Designing a minibinder against RecO

How does a small helical protein cover a greasy surface that is interrupted by polar groups and bordered by charges? That is the problem at this largely helical site on the DNA repair protein RecO, from bacteria of the candidate phyla. Isoleucine, methionine and aromatic side chains lie beside groups that need a hydrogen-bond partner if they are to give up their water.

The target sequence: MKFVTTTAIILRQINFSDSDKIFSLLTPDLGRVSAIAKGVRKIKSRKAGHLDLGNVVKVSLAEGKNIYILTQAELVVSPPKNQLSVMAIIFETLETLGKLLHDGQDAAVFYPLYITFLQGVKINHMVDFYLEDFYRGIFKLSGFWQESLITYSLSQLRSYFENVVETHINSRYLAG

The starting binder, 63 residues long: DPEKLLEEYVEKLKNASVEEMREIFSEFNRKMGLKAVETGDDEEAQKYLKIFEKAYKEYAKKR

Folding the sequences together gives this model.
Amino acid sequence: MKFVTTTAIILRQINFSDSDKIFSLLTPDLGRVSAIAKGVRKIKSRKAGHLDLGNVVKVSLAEGKNIYILTQAELVVSPPKNQLSVMAIIFETLETLGKLLHDGQDAAVFYPLYITFLQGVKINHMVDFYLEDFYRGIFKLSGFWQESLITYSLSQLRSYFENVVETHINSRYLAG
Amino acid sequence: DPEKLLEEYVEKLKNASVEEMREIFSEFNRKMGLKAVETGDDEEAQKYLKIFEKAYKEYAKKR
Repeated sequence: MKFVTTTAIILRQINFSDSDKIFSLLTPDLGRVSAIAKGVRKIKSRKAGHLDLGNVVKVSLAEGKNIYILTQAELVVSPPKNQLSVMAIIFETLETLGKLLHDGQDAAVFYPLYITFLQGVKINHMVDFYLEDFYRGIFKLSGFWQESLITYSLSQLRSYFENVVETHINSRYLAG
Repeated sequence: DPEKLLEEYVEKLKNASVEEMREIFSEFNRKMGLKAVETGDDEEAQKYLKIFEKAYKEYAKKR
């Protein structure tokens, strides 16, 4: 059984059975991968507190048949969970990445973008500025960048994502 | 060396245009942020990020 150790951003989690969760992870080398964590929903699980949305964790992943198995997790960086307005913005960025990215190595280029954003908003002085830079990075890395976006406000950047990027992604599903 | 990196990027800000300043700021934040994750020393990275954010604000005000 092959094992991989990597840092990972917890992008998404879903309950899977009474005791398990499936996580969507963004990693610097593997890109976006899915991993099952067994027993993590039990009350005394040592892994549970490390695997909150938006955390950056060092994980050990075993290769399963169809999905990775998360065997160990160690917290590296946590969002400022006592700052509700900042957490809402962090959740916005995770949702944005979740909508944009597919599983696979191509997603890896977005890993530094979240790390940069997270470290900036933890200062909590220029939160809108860091979110603007996050969206600018999204557009540059995903191929939706154009020069007119340089002057966009945060509200306009959000609308551009919703009206242009999401529409592009959603039209593929409507056609199928 | 985070201190050398800070000095280098502050020098870059001094003569940068508004658009260059944002790129310089993002690049420093990326390097320090990735270093923090790689080393596990988040407190050190946050120290230098705060210093650089203050410098950025001061030079942006002059533009």

Every structure and binding effect described here comes from computation, with nothing measured. Each step mutates the baseline, meaning the best design so far.

1. What do F25L and L34P do in the binder's second helix? F25 rests against the target's F129 and Y130, and L34 against its Y111, P112 and I115. Predicted binding is sharply reduced, and no reliable bound arrangement emerges. Proline probably disrupts the helix, while leucine offers less surface than the ring it replaces.

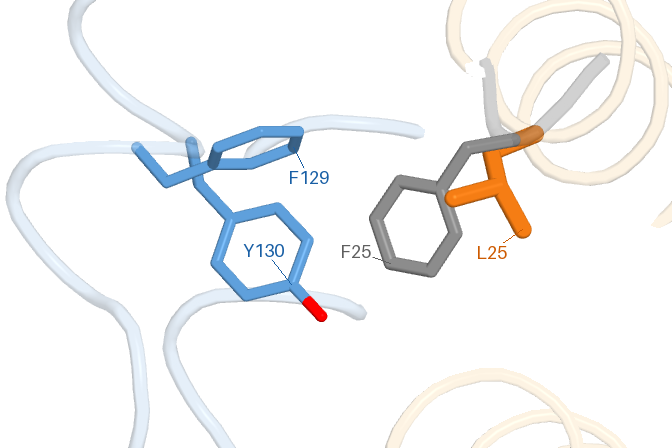
F25L overlaid on the earlier pose near target F129 and Y130, with the old side chain gray, the new one orange and target residues blue. Throughout, dashed lines are the polar contacts of just the one model drawn; some don't hold up in repeat predictions, and the text doesn't count them.

2. How does the binder respond to R22Y, A36M and Q46M? In helix 2, R22 touches target F129 and forms salt bridges with E132 and D133, while A36 grazes target Q119. Q46, in helix 3, hydrogen-bonds to that same glutamine. The predicted effect is strongly negative, leaving the binder's placement uncertain. Losing charge pairs and hydrogen bonds together is a plausible cause.

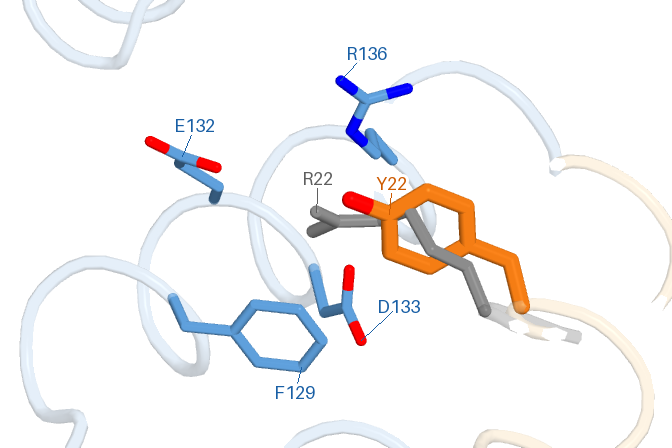
R22Y overlaid on the earlier pose, with target F129, E132, D133 and R136.

3. What follows from R30T, G33D and E53M? On helix 2, R30 leans on target P112, and G33 brushes I115 and Q119. On helix 3, E53 lies against target I123 and M126 and hydrogen-bonds to H125 and Y130. The modelled interface deteriorates badly, with no dependable pose. Aspartate may be crowded where glycine was, and methionine cannot reproduce glutamate's hydrogen bonds.

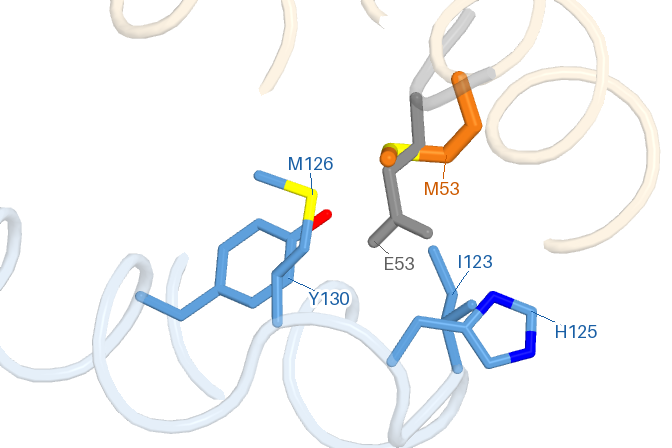
E53M overlaid on the earlier pose, with target I123, H125, M126 and Y130.

4. What about E19Y and S26D, both in helix 2? E19 has no lasting target contact, whereas S26 hydrogen-bonds to target D133. Predicted binding is greatly reduced, and the complex cannot be modelled with confidence. A likely reason is that an acid now faces another acid, turning a hydrogen bond into repulsion.

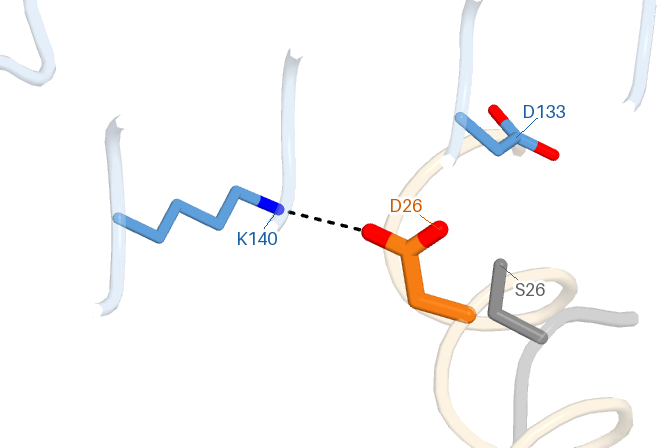
S26D with target D133 and K140.

5. Do M21Q and K57E make a difference? M21, in helix 2, makes no steady contact with RecO, and K57, in helix 3, lies against target M126. The pair has a large negative predicted effect, with no trustworthy pose to explain it. Glutamine might disturb the binder's own packing, but this step cannot separate the mutations.

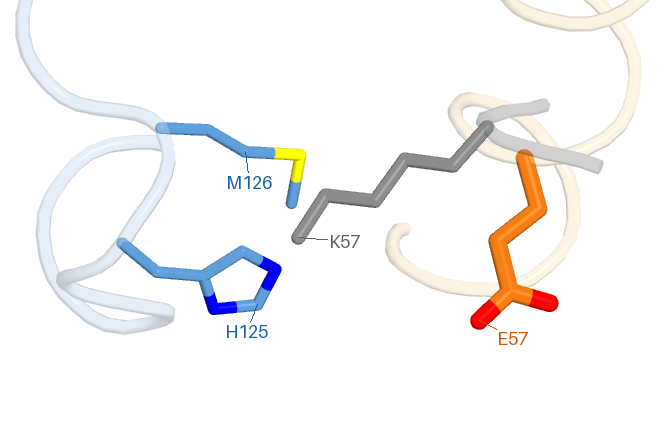
K57E with target H125 and M126.

6. What happens with E23Y, F25W and Q46H? In helix 2, E23 pairs with target K140 and F25 meets the F129 and Y130 rings. In helix 3, Q46 hydrogen-bonds to target Q119 and touches K122. Predicted binding is again much reduced, and the new contacts are unresolved. Tyrosine removes a charge, while tryptophan and histidine may fit poorly in the available space.

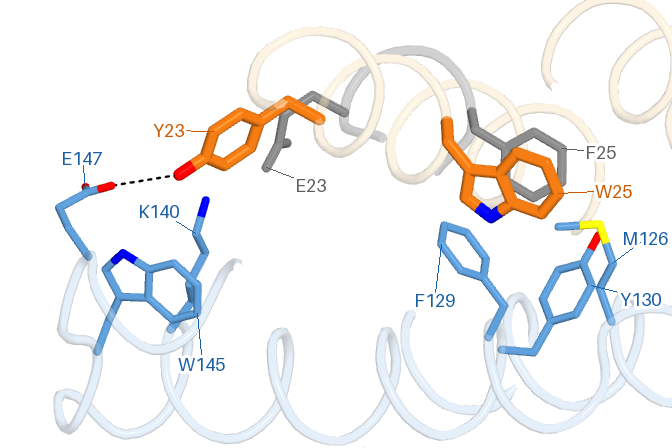
F25W and E23Y with target M126, F129, Y130 and K140.

7. How do R30T and K57E behave as a pair? R30 reaches from helix 2 to target P112, and K57 from helix 3 to target M126. Predicted binding is improved, and both mutations enter the baseline. T30 nestles against target T116 and hydrogen-bonds to it, and E57 keeps the M126 contact, although binder S26 loses its bond to target D133. The threonine pairing may supply the gain, but neither mutation is tested alone. The losses in steps 3 and 5 now seem more likely to stem from the accompanying mutations.

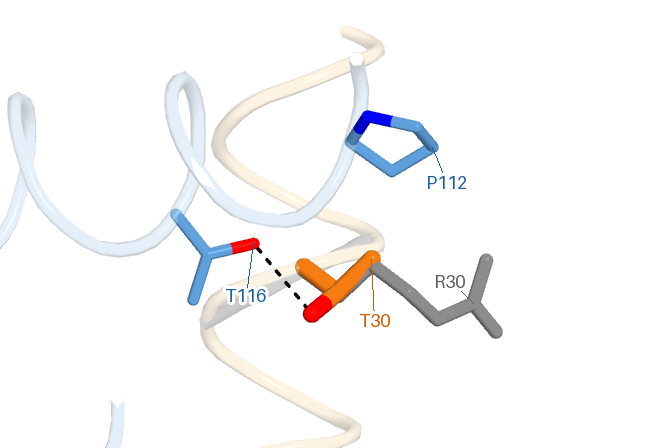
R30T with target P112 and T116.

8. What comes of E53K, Y56F and E57I along helix 3? E53 hydrogen-bonds to target H125 and Y130, Y56 covers target M126 and F129, and E57 also touches M126. Against the new baseline, the modelled interface deteriorates severely and no convincing pose remains. Reversing the charge at position 53 removes a hydrogen-bond acceptor, which may account for part of the loss.

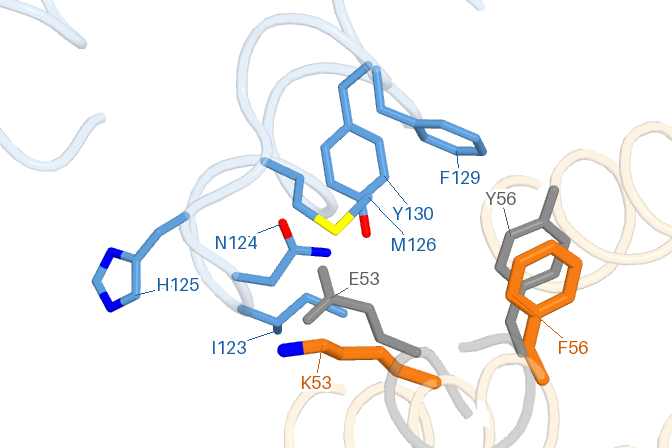
E53K and Y56F with target I123, H125, M126, F129 and Y130.

9. Where do E23K, E53D and Y56N lead? E23 in helix 2 forms a salt bridge with target K140. In helix 3, E53 bonds to target H125 and Y130, and Y56 sits on M126 and F129. The predicted effect is heavily negative, and the binder cannot be placed reliably. Lysine probably repels K140, and the shorter side chains may leave the hydrophobic patch poorly covered.

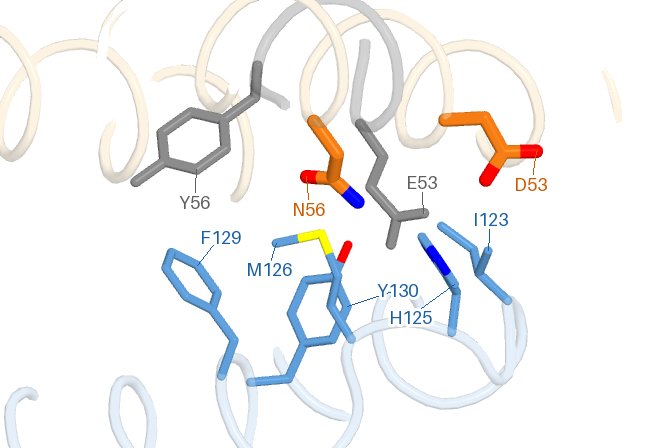
E53D and Y56N overlaid on the earlier pose, with target H125, M126, F129 and Y130.

10. What if F25Y, E53I and Y56V are combined? F25 from helix 2 and E53 and Y56 from helix 3 converge on the target patch formed by M126, F129 and Y130. Predicted binding is reduced by a wide margin, with the bound geometry uncertain. Isoleucine cannot make glutamate's hydrogen bonds, and valine has less reach and suits helices poorly, so several causes are possible.

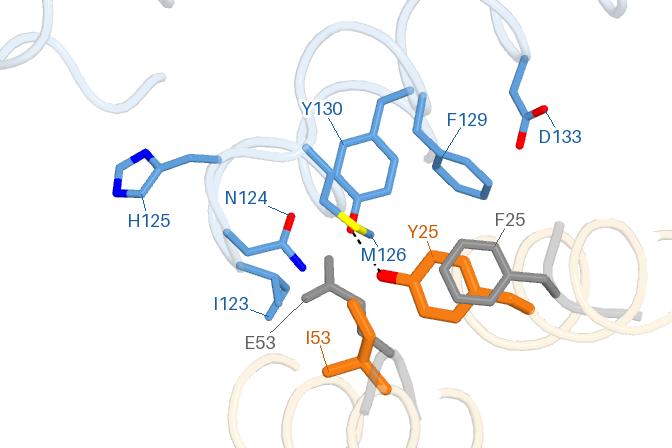
E53I and F25Y with target H125, M126, F129, Y130 and D133.

11. How do Q46Y and K50F fare in helix 3? Q46 hydrogen-bonds to the side chain and backbone of target Q119 and touches K122, while K50 lies along target I123. The result is a strongly negative predicted effect and no credible docking arrangement. The rings may be too bulky here, and tyrosine is unlikely to match the bonding geometry of glutamine's amide.

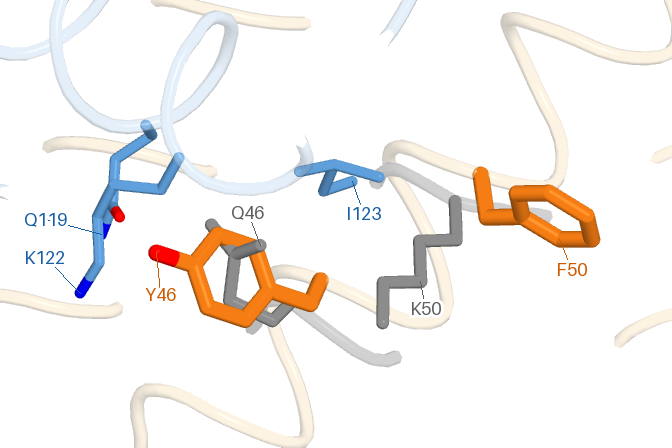
Q46Y and K50F with target Q119, K122 and I123.

12. What is the effect of N29H, E53D and E57K? N29 in helix 2 skims target T116 and Y130. In helix 3, E53 contacts target I123, H125, M126 and Y130, and E57 touches M126. The modelled interface deteriorates markedly. H29 now rests on Y130, but D53 retains only the Y130 hydrogen bond and K57 has no stable partner. Aspartate seems too short to provide glutamate's packing, despite carrying the same charge.

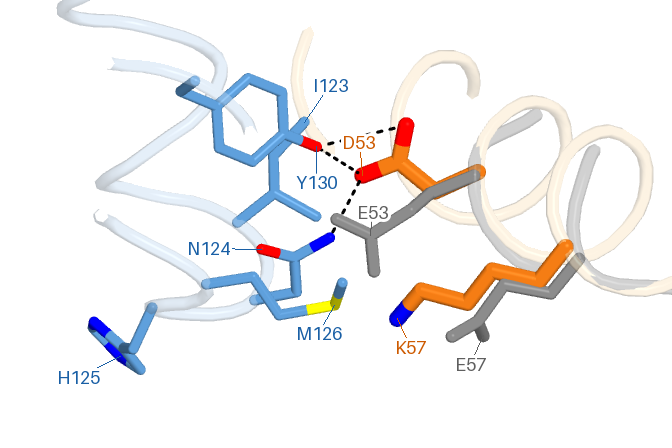
E53D and E57K with target I123, H125, M126 and Y130.

13. What do N29A, G33A and E44K bring? In helix 2, N29 lightly contacts target T116 and Y130, as G33 does I115 and Q119. E44 in helix 3 has no steady target partner. The predicted effect is positive, and all three mutations join the baseline. A33 fits against target I115, T116 and Q119, while A29 still makes only glancing contact and K44 none that lasts. Elsewhere, binder F25 gains target M126, L49 gains I123, and S26 regains its bond to D133. In exchange, binder R22, V37 and Q46 lose contacts with target D133, V56 and K122, respectively. The added methyl at position 33 plausibly fills a gap and steadies the helix, though its contribution is not isolated.

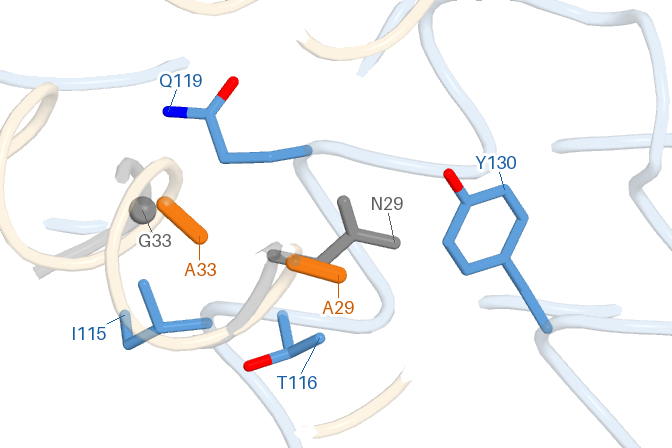
G33A and N29A with target I115, T116, Q119 and Y130.

14. How does this baseline take F25Y and F52M? F25 in helix 2 now contacts target M126, F129 and Y130, while F52 in helix 3 has no regular contact with RecO. Predicted binding is reduced. Y25 adds a hydrogen bond to Y130 but loses M126. Binder E53 replaces E57 as the partner of target H125, E57 settles on M126, and R22 recovers its bridge to target D133. The cost may come from burying a hydroxyl or from altering the binder's internal packing at position 52.

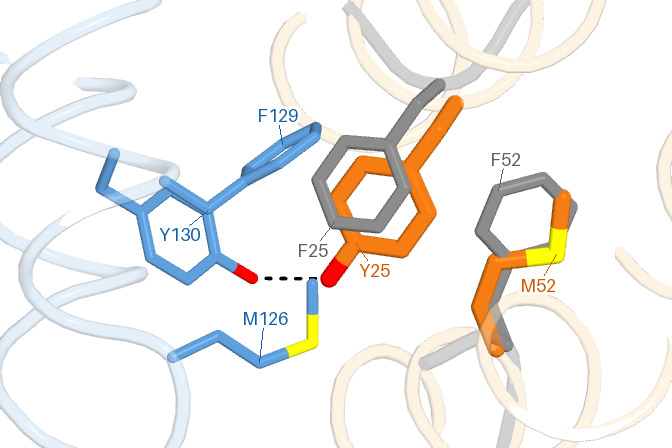
F25Y and F52M with target M126, F129 and Y130.

15. And when F25Y is paired with Y56F? F25 on helix 2 and Y56 on helix 3 share target M126 and F129, with F25 also reaching Y130. Here the predicted effect is strongly negative. Y25 again trades M126 for a bond to Y130, and F56 keeps its predecessor's contacts. Hydroxyl placement may matter, but these modest contact changes do not explain so large a loss.

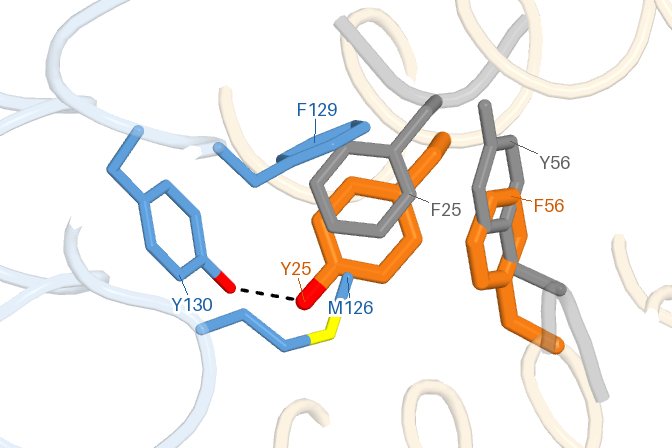
F25Y and Y56F with target M126, F129 and Y130.

16. What results from P2G with F25Y? P2, in helix 1, has no persistent target contact, and F25, in helix 2, meets target M126, F129 and Y130. Predicted binding is steeply reduced. Y25 keeps those neighbours and hydrogen-bonds to Y130, while G2 stays unengaged, so the contacts offer no explanation. Every variant carrying F25Y has fallen behind, which casts suspicion on the hydroxyl, although it never appears alone.

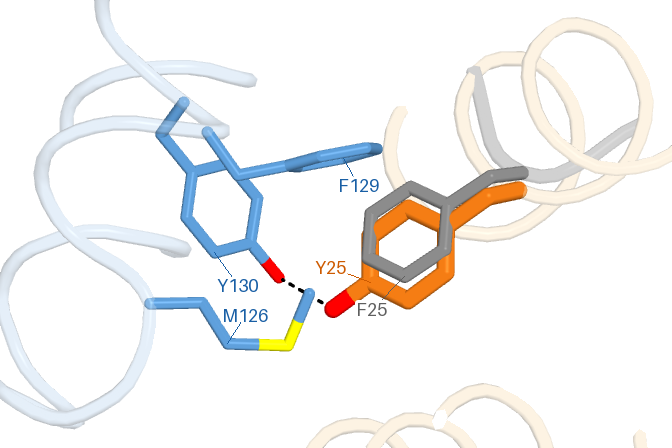
F25Y with target M126, F129 and Y130.

17. What do Q46N and E53L change in helix 3? Q46 hydrogen-bonds to target Q119, and E53 lies against target I123 and M126 while bonding to Y130. The modelled interface deteriorates greatly. N46 touches I123 instead of Q119, and L53 only grazes target N124 and Y130. Binder F25 and Y56 both lose M126, and E57 loses its bond to target H125. The longer polar side chains probably help hold the surrounding contacts in register.

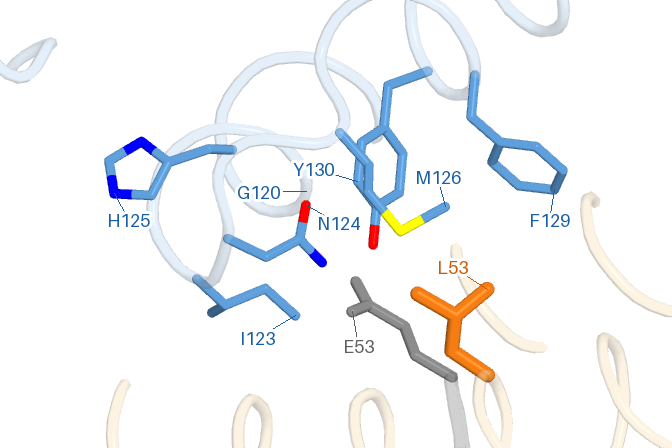
E53L with target I123, N124, H125, M126 and Y130.

The best design overall comes from step 13 and carries N29A, R30T, G33A, E44K and K57E. Its predicted binding is greatly improved over the start, and its interface is modelled with confidence.

Its sequence: DPEKLLEEYVEKLKNASVEEMREIFSEFATKMALKAVETGDDEKAQKYLKIFEKAYEEYAKKR

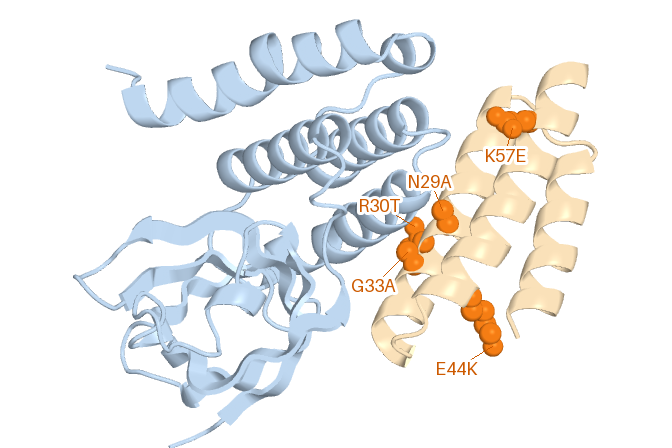
The final complex, with the target pale blue, the binder pale orange and side chains that differ from the start as orange spheres.

What does this target want from a binder? The predictions favor hydrophobic coverage from two helices. Binder F25 and Y56 supply rings for the target patch around M126 and F129. L34 and V37 cover the area around target I115, while L49 and the long chain of K50 meet target I123. Near target T116, the favored side chains are small: alanine at 29 and 33 and a hydrogen-bonding threonine at 30, though each arrived with other mutations.

They also favor polar side chains of suitable reach, with binder Q46 bonding to target Q119, E53 to Y130, S26 to D133 and E57 to H125. Complementary charges line the border, where binder E19, R22, E23 and D42 pair with target R136, E132, K140 and K122, respectively.

Judging from these combined mutations, the predictions argue against proline within helix 2, an acid at 26 or 33, lysine at 23, rings at 46 and 50, and replacing F25 or E53, even with a close chemical relative. An extra modelled hydrogen bond does not by itself mean better predicted binding.